# Fitting a nanobody to an acidic, aromatic surface

A protein surface that mixes acidic and aromatic side chains poses an awkward chemical problem. Covering a ring can be rewarding, but covering a neighboring carboxylate strips away its water, a cost that usually has to be repaid with a hydrogen bond or an opposite charge. The site here, a stretch of strands and loops on a DUF1566 domain-containing protein from Achromobacter, offered just such a mixture.

Target sequence: GGKEFDLIDVEFKDLSSAVTERGEVNGHADWRAPDQEDMMLAYINVPHLFDKDDWYWTNKPYGSCYAWAVDFEGGLVDTWTRRGEFRVRPVRSIIA

Starting nanobody (VHH) sequence: DVQLVESGGGLVQPGGSLRLSCAASGRIDSIYATGWFRQAPGKAREFVVAILRRGNTKDAVSLEGRFTISRDNAKNTVYLQINSLRPEDTAVYYCASALRKPAYSVSNPNNYDYWGQGTLVTVSS

Modelled complex:
């Protein structure tokens, strides 16, 4: 089952639309913005597909001004102000 | 190999605002993050706010959004806007730069390789 590779740089507010506007990628159109569980699974299963020098947005806000992001080099999950771009790796799940 | 010079400190009244500047020179193209810290007499150095090369920011939530960082790349200068000043904001404010992605949170002063001399902000009572 799998998370398939893709990489976008967006502001948190544009996360959903950026994934949607890409449409069909690699023959699939059911890509979504990841939550923390998706990112944990990606870290466990395909860590080599992530740039360790970057932070990655999750789809989870924290209050009105912040959102959660993940750093794979340090294994950090932390809040950042919503303004500014981090990387986003859209995901999808394959139902067996 | 990075020089940082803070300016803009001074005496202000409670409720006022102040903008501090941190001018950078030297190997500035290798800076990963710039942060502001403060130290009141007899206290440990405290994280205020930071900005990454990419422009993302993190602030200390306990400061309730009163401290905002911004950057002017043309001038190689990072700013700290302080609003709604309170007497407990009295401190020496330092800017610092990290040349590479830190192994710890950006709020940890041990991640920072170069530090300015500091600028004093005094909030009258």
């Amino acid at each position: 089952g799998g998370k398939e590779f893709d990489l976008i740089d967006v502001e948190f507010k544009d996360l959903s639309s950026a994934v949607t506007e890409r449409g069909e990628v690699n023959g699939h159109a059911d890509w979504r913005a990841p939550d923390q569980e998706d990112m944990m699974l990606a870290y466990i299963n395909v860590p080599h597909l992530f740039d360790k020098d970057d932070w990655y947005w999750t789809n989870k806000p924290y209050g009105s001004c912040y959102a959660w992001a993940v750093d794979f080099e340090g294994g950090l999950v932390d809040t950042w102000t919503r303004r500014g771009e981090f990387r986003v790796r859209p995901v999808r799940s394959i139902i067996a | 190999d990075v020089q940082l010079v803070e300016s803009g400190g001074g005496l202000v009244q409670p409720g006022g605002s102040l903008r501090l500047s941190c001018a950078a020179s030297g190997r500035i193209d290798s800076i990963y993050a710039t942060g502001w810290f403060r130290q009141a007499p007899g206290k440990a150095r405290e994280f205020v706010v930071a900005i990454l090369r990419r422009g993302n920011t993190k602030d200390a939530v306990s400061l309730e959004g009163r401290f905002t960082i911004s950057r002017d790349n043309a001038k190689n200068t990072v700013y700290l806007q302080i609003n709604s000043l309170r007497p407990e904001d009295t401190a020496v404010y330092y800017c610092a730069s990290a040349l590479r992605k830190p192994a710890y949170s950006v709020s940890n002063p041990n991640n920072y390789d170069y530090w300015g001399q500091g600028t004093l902000v005094t909030v009258s009572s």

All structures and binding effects described here were predicted by a model, and none is an experimental finding. Residues are numbered sequentially along each chain, without an antibody numbering scheme.

The nanobody approached with its CDR2 and CDR3 loops. In each trial, a script made a pair of substitutions in the running best, and they were carried forward only if the variant displaced it.

## CDR3 beside the target's Leu76

In the presence of Ala103 to Gly and Ser105 to Phe, predicted binding to the target appeared enhanced. Ser105 had only grazed the target's Leu76 and Asp78, whereas the phenyl ring rested against both. Gly103, like the alanine before it, made only glancing contact. Covering the leucine with a nonpolar ring was a plausible source of the gain, though the two changes were not separated. Both were carried forward.

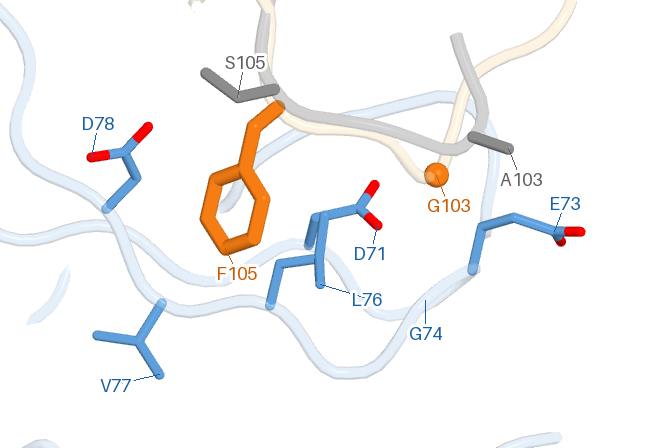
Ser105 to Phe and Ala103 to Gly near the target's Glu73, Gly74, Leu76 and Asp78, with old side chains in gray, new ones in orange and target residues in blue. These views use one predicted model apiece and draw its polar contacts as dashes; the text goes by what most predictions agree on, which may be fewer bonds.

## The polar side chains of CDR2

The variant with Asp59 to Met and Arg100 to Ile was predicted to bind far less well than the running best. Asp59 had leaned on the target's Tyr66 and hydrogen-bonded to it, a bond that methionine is poorly equipped to make. Arg100 had no lasting target contact. The model could not place the variant reliably, so there were no new contacts to inspect.

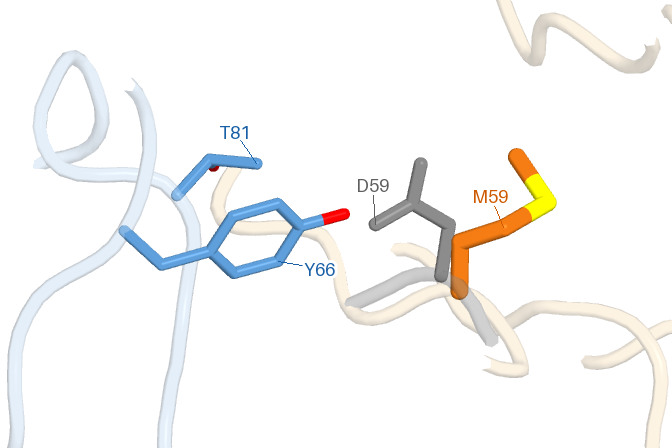
Asp59 to Met beside the target's Tyr66 and Thr81.

When Arg54 to Phe and Phe105 to Asn were set against the running best, modelled binding was far inferior. Arg54 had formed salt bridges with the target's Asp9 and Asp54 and a hydrogen bond to the backbone of Glu85, none of which a phenyl ring can supply. Asparagine also removed the nonpolar cover over the target's Leu76. Either loss might explain why no convincing complex emerged.

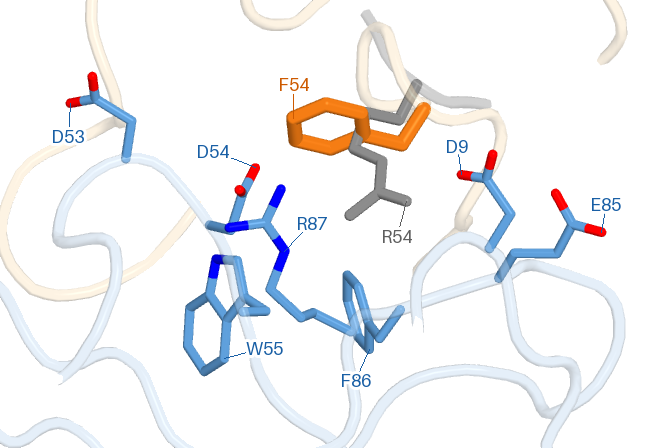
Arg54 to Phe among the target's Asp9, Asp54, Glu85 and Arg87.

With Asp59 to Pro and Arg100 to Ser, the predicted advantage went heavily to the running best. The variant's position on the target was uncertain. Proline offered no carboxylate for the target's Tyr66 and may have strained the binder's backbone, although an indirect role for Arg100 remained possible.

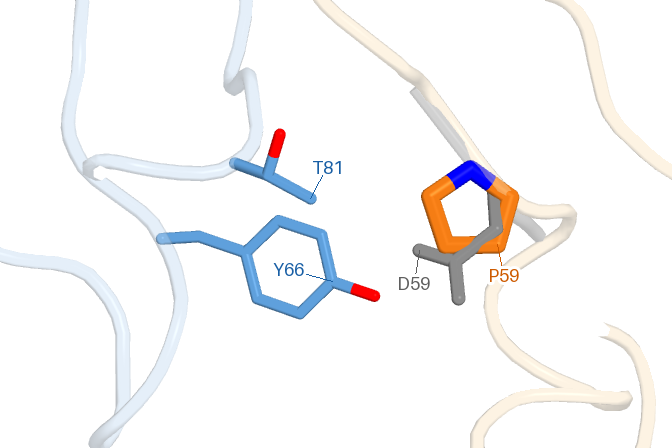
Asp59 to Pro next to the target's Tyr66 and Thr81.

The computed effect of Tyr32 to Trp and Lys58 to Phe on target engagement was a large reduction. Tyr32, in CDR1, had merely brushed the target's Trp55. Lys58 had been much busier, lying against the target's Trp80, pairing with Asp78 and hydrogen-bonding to Thr79. A phenyl ring would leave those polar partners unanswered, which may be why the variant found no dependable placement.

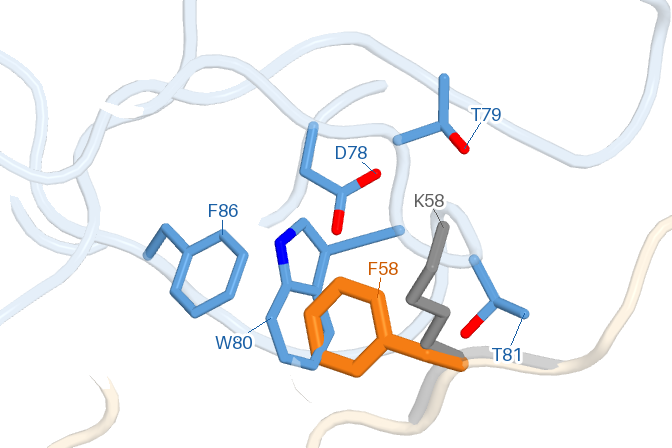
Lys58 to Phe near the target's Asp78, Thr79 and Trp80, with the variant laid onto the earlier design's pose.

## Around the target's Trp80

With Leu52 to Thr and Phe105 to Ser in place, predicted binding appeared diminished. Leu52 had touched the target's Trp80 and Phe86, while threonine reached only Trp80. Ser105 hydrogen-bonded to the target's Asp78 but gave up the ring's contact with Leu76, and the binder's Lys101 gained a salt bridge to the target's Glu73. These polar gains apparently did not repay the lost nonpolar surface.

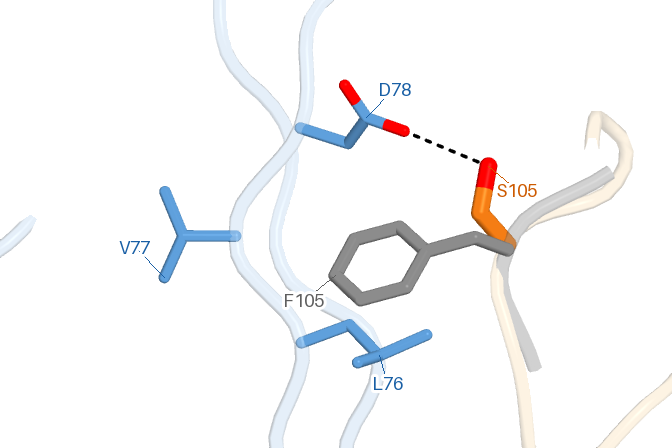
Phe105 to Ser beside the target's Leu76, Val77 and Asp78.

The variant carrying Lys58 to His and Gly103 to Arg fell far short of the running best in predicted binding. Histidine is shorter than lysine and mostly neutral, making it an unlikely replacement in the salt bridge to the target's Asp78. Arginine also added bulk where glycine had skimmed the target's Glu73, Gly74 and Leu76. Without a trustworthy structure, these explanations could not be told apart.

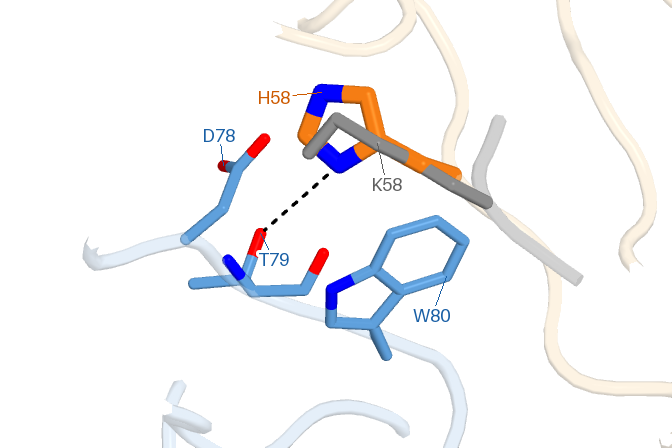
Lys58 to His near the target's Asp78, Thr79 and Trp80.

Measured against the running best in the model, binding with Gly103 to Ser and Val106 to Phe was much weaker. Ser103 kept a light touch on the target's Leu76, and Phe106 sat against Trp80 as valine had. The binder's Lys101 even gained hydrogen bonds to the target backbone at Asp53 and Asp54. The contacts did not explain so large a drop.

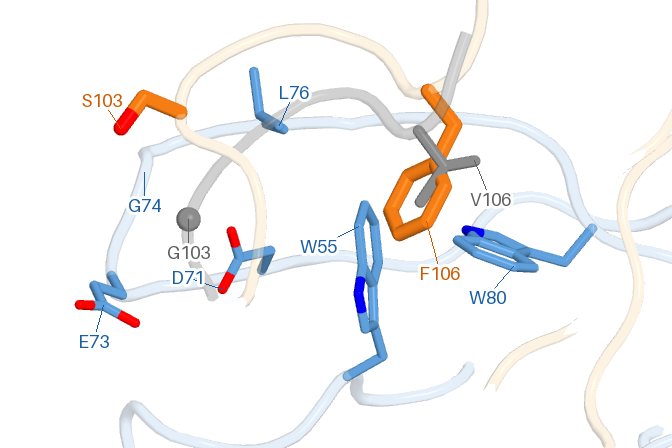
Val106 to Phe and Gly103 to Ser with the target's Trp55, Leu76 and Trp80.

For Leu52 to Ile and Asp59 to Glu, the predicted binding advantage went to the variant. Ile52 stayed against the target's Trp80 but lost leucine's contact with Phe86. Glu59, one methylene longer than aspartate, preserved the hydrogen bond and packing with the target's Tyr66 and also reached Thr81. That reach may have helped, as may the different branching of isoleucine. Both substitutions joined the running best.

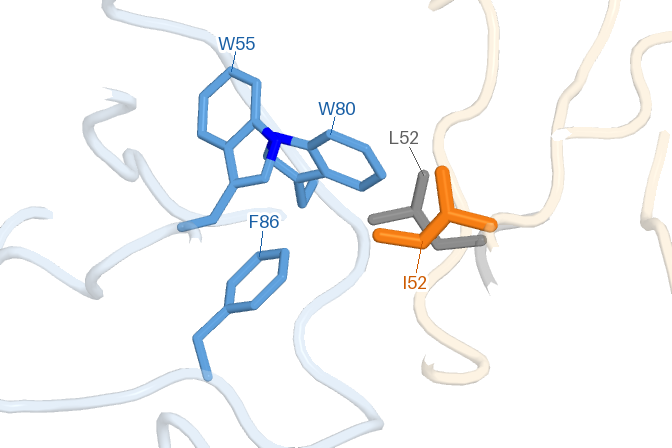
Leu52 to Ile near the target's Trp55, Trp80 and Phe86.

The modelled effect of Ile52 to Val and Tyr104 to Phe was sharply reduced target engagement. Valine removed a carbon from the side chain meeting the target's Trp80, and phenylalanine removed a hydroxyl from a residue that had only skirted Leu76. The variant could not be positioned with confidence, and the old contacts gave little reason for such modest changes to cost so much.

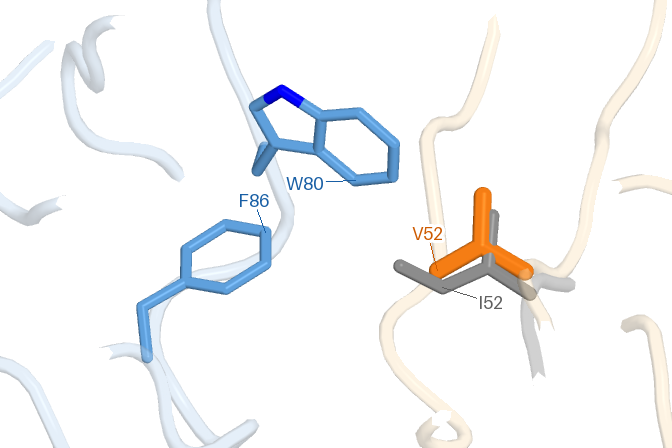
Ile52 to Val beside the target's Trp80 and Phe86.

## The loops and flanks of the site

In the presence of Asn56 to Met and Lys101 to Asn, computed binding appeared greatly diminished. Asn56 had nestled against the target's Trp80 and Phe86 while hydrogen-bonding to the backbone of Glu85. Lys101 had formed a salt bridge with the target's Asp71, touched Asp53 and bonded to the backbone of Lys52. No reliable complex was obtained, perhaps because the pair removed both an amide and a positive charge from places that suited them.

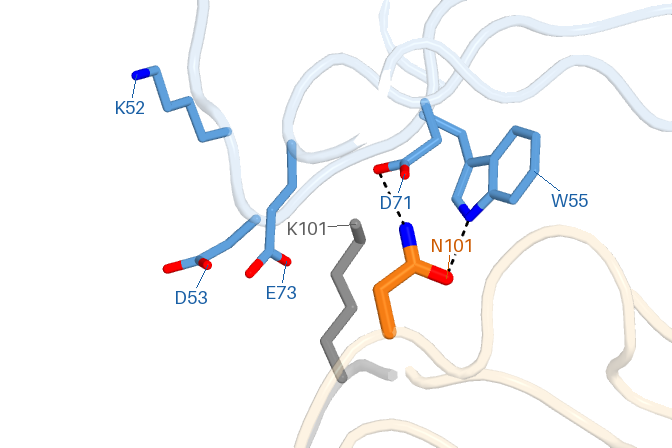
Lys101 to Asn among the target's Lys52, Asp53, Asp71 and Glu73.

The variant with Glu59 to Ile and Phe105 to Lys was predicted to underperform the running best by a wide margin. Ile59 held the target's Tyr66 only through a backbone hydrogen bond and lost Thr81. Lys105 lay along the target's Leu76 and Asp78 without forming a salt bridge, a reminder that a nearby opposite charge guarantees nothing. Elsewhere, the binder's Tyr32 and Arg100 picked up the target's Trp55 and Asp71, respectively, while its Lys58 and Lys101 shed contacts, suggesting a shifted fit.

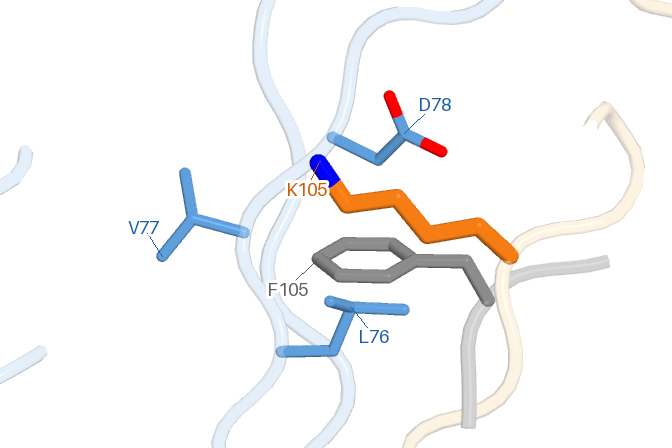
Phe105 to Lys beside the target's Leu76 and Asp78.

When Ile52 to Met and Phe105 to Thr were compared with the running best, predicted binding proved far poorer. The model settled on no credible arrangement. Flexible methionine may have fitted the target's Trp80 less well than isoleucine, and threonine was probably too small to replace the ring over Leu76 and Asp78.

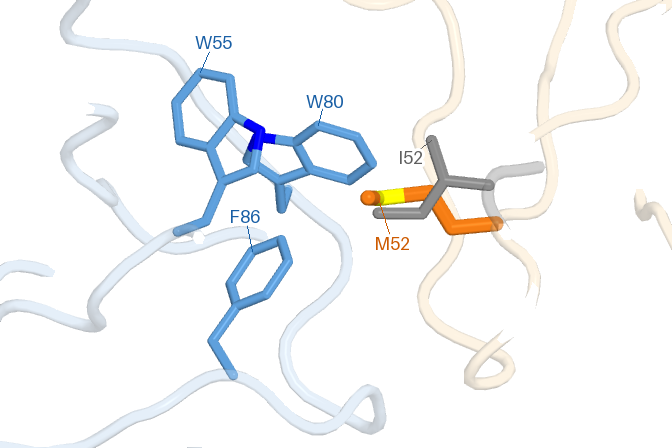
Ile52 to Met near the target's Trp55, Trp80 and Phe86.

With Thr34 to Met and Glu59 to Asp, the running best had the advantage in computed binding. Neither residue at binder position 34 made steady contact with the target. Asp59 retained the target's Tyr66 but no longer reached Thr81. This supported a role for glutamate's length, although Met34 could have acted indirectly.

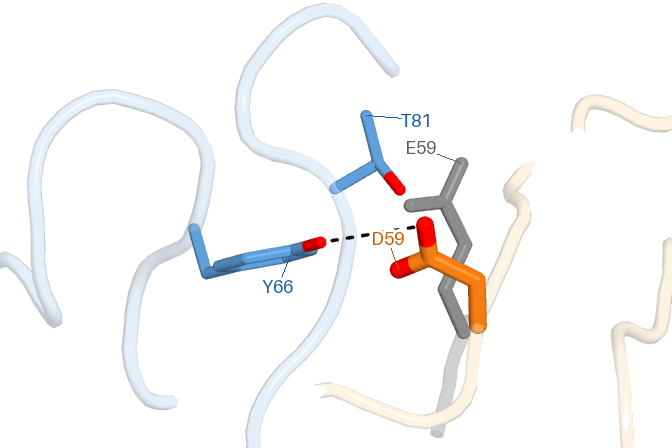
Glu59 to Asp next to the target's Tyr66 and Thr81.

The predicted effect of Tyr32 to Arg and Phe105 to Leu was reduced engagement. Arg32 lost tyrosine's faint contact with the target's Trp55. Leu105 only grazed the target's Leu76 and left Asp78, which suggested that this position needed the breadth of a ring as well as nonpolar character.

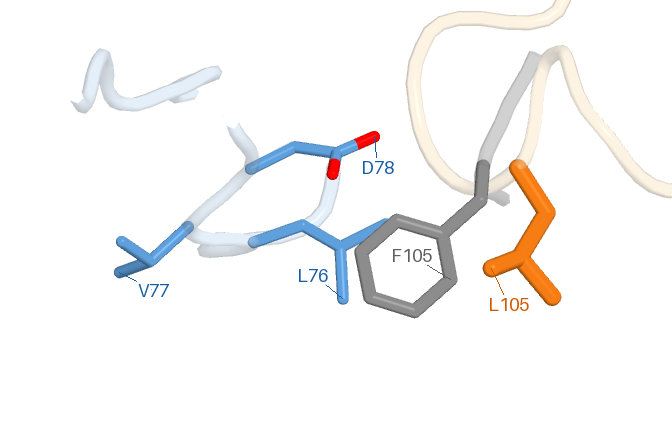
Phe105 to Leu beside the target's Leu76, Val77 and Asp78.

With Ile52 to Leu and Glu59 to Gln, modelled binding appeared weakened. Leu52 still met the target's Trp80. Gln59 kept the hydrogen bond and packing with the target's Tyr66 but lost Thr81, while the binder's Lys101 gained contact with the target's Glu73. Since glutamine is as long as glutamate, the carboxylate itself may have mattered, though the return to leucine could also have been responsible.

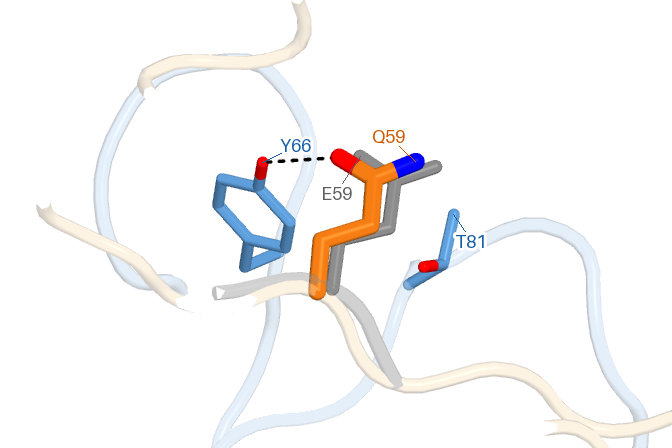
Glu59 to Gln near the target's Tyr66 and Thr81.

## The target strand from Asp78 to Thr81

The variant with Thr57 to Arg and Pro102 to Arg was predicted to outperform the running best. Arg57 gave up threonine's side-chain hydrogen bond to the target's Thr81 but preserved the bonds made through its own backbone. Arg102 just reached the target's Glu73, where proline had made no steady contact. Neither formed a salt bridge, so the contacts explained little, although extra positive charge may have suited the acidic surface. Both were carried forward.

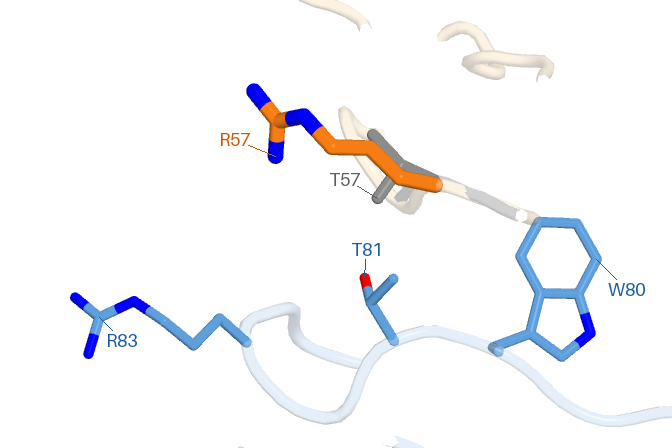
Thr57 to Arg near the target's Trp80, Thr81 and Arg83.

When Asn56 to Tyr and Lys58 to Ile were set against the running best, predicted binding was markedly inferior. The variant had no well-supported position on the target. Tyrosine may have been too bulky for asparagine's niche by the target's Trp80, Glu85 and Phe86, and isoleucine could not reproduce lysine's polar bonds to Asp78 and Thr79.

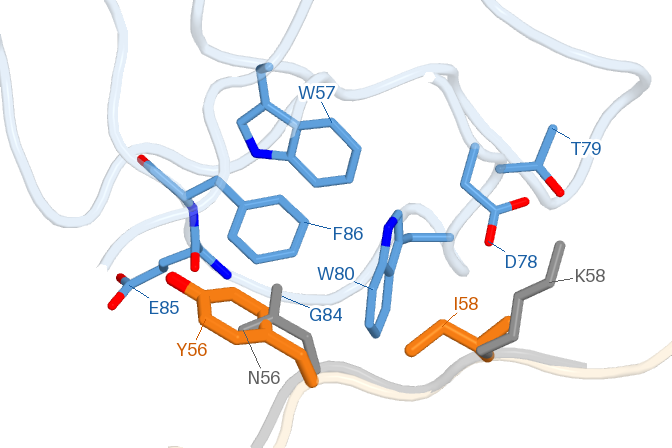
Asn56 to Tyr and Lys58 to Ile near the target's Asp78, Thr79, Trp80, Glu85 and Phe86, with the variant laid onto the earlier design's pose.

## What this target wants

The best design overall combined Leu52 to Ile, Thr57 to Arg, Asp59 to Glu, Pro102 to Arg, Ala103 to Gly and Ser105 to Phe. Its predicted binding was far better than that of the starting nanobody, with moderate confidence in the modelled interface.

Final nanobody sequence: DVQLVESGGGLVQPGGSLRLSCAASGRIDSIYATGWFRQAPGKAREFVVAIIRRGNRKEAVSLEGRFTISRDNAKNTVYLQINSLRPEDTAVYYCASALRKRGYFVSNPNNYDYWGQGTLVTVSS

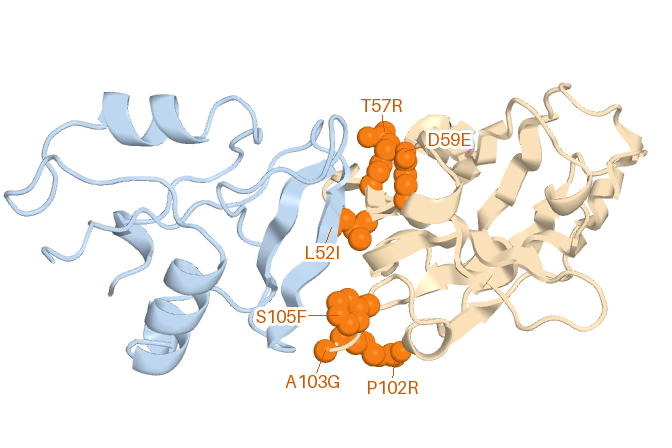
The whole final complex, with the target in pale blue, the binder in pale orange and the side chains that differ from the start as orange spheres.

Because substitutions came in pairs, each single-position preference was an inference. The predictions favored a close fit around the target's Trp80, supplied by the binder's aliphatic Ile52 and Val106, its compact Asn56 and the long chain of Lys58. On the flanks, they favored a phenyl ring at binder position 105 over the target's Leu76 and Asp78, and a glutamate at 59 that reached both Tyr66 and Thr81. Binder position 57 held the target's Thr81 through its backbone and had room for arginine.

They also favored positive side chains at the target's acids: the binder's Arg54 with Asp9 and Asp54, its Lys58 with Asp78, and its Lys101 with Asp71 and Glu73. The changes to avoid, on this computed evidence, were removing those charges, putting nonpolar residues at 59, enlarging Asn56, Gly103 or Val106, and trading the ring at 105 for a smaller or charged side chain.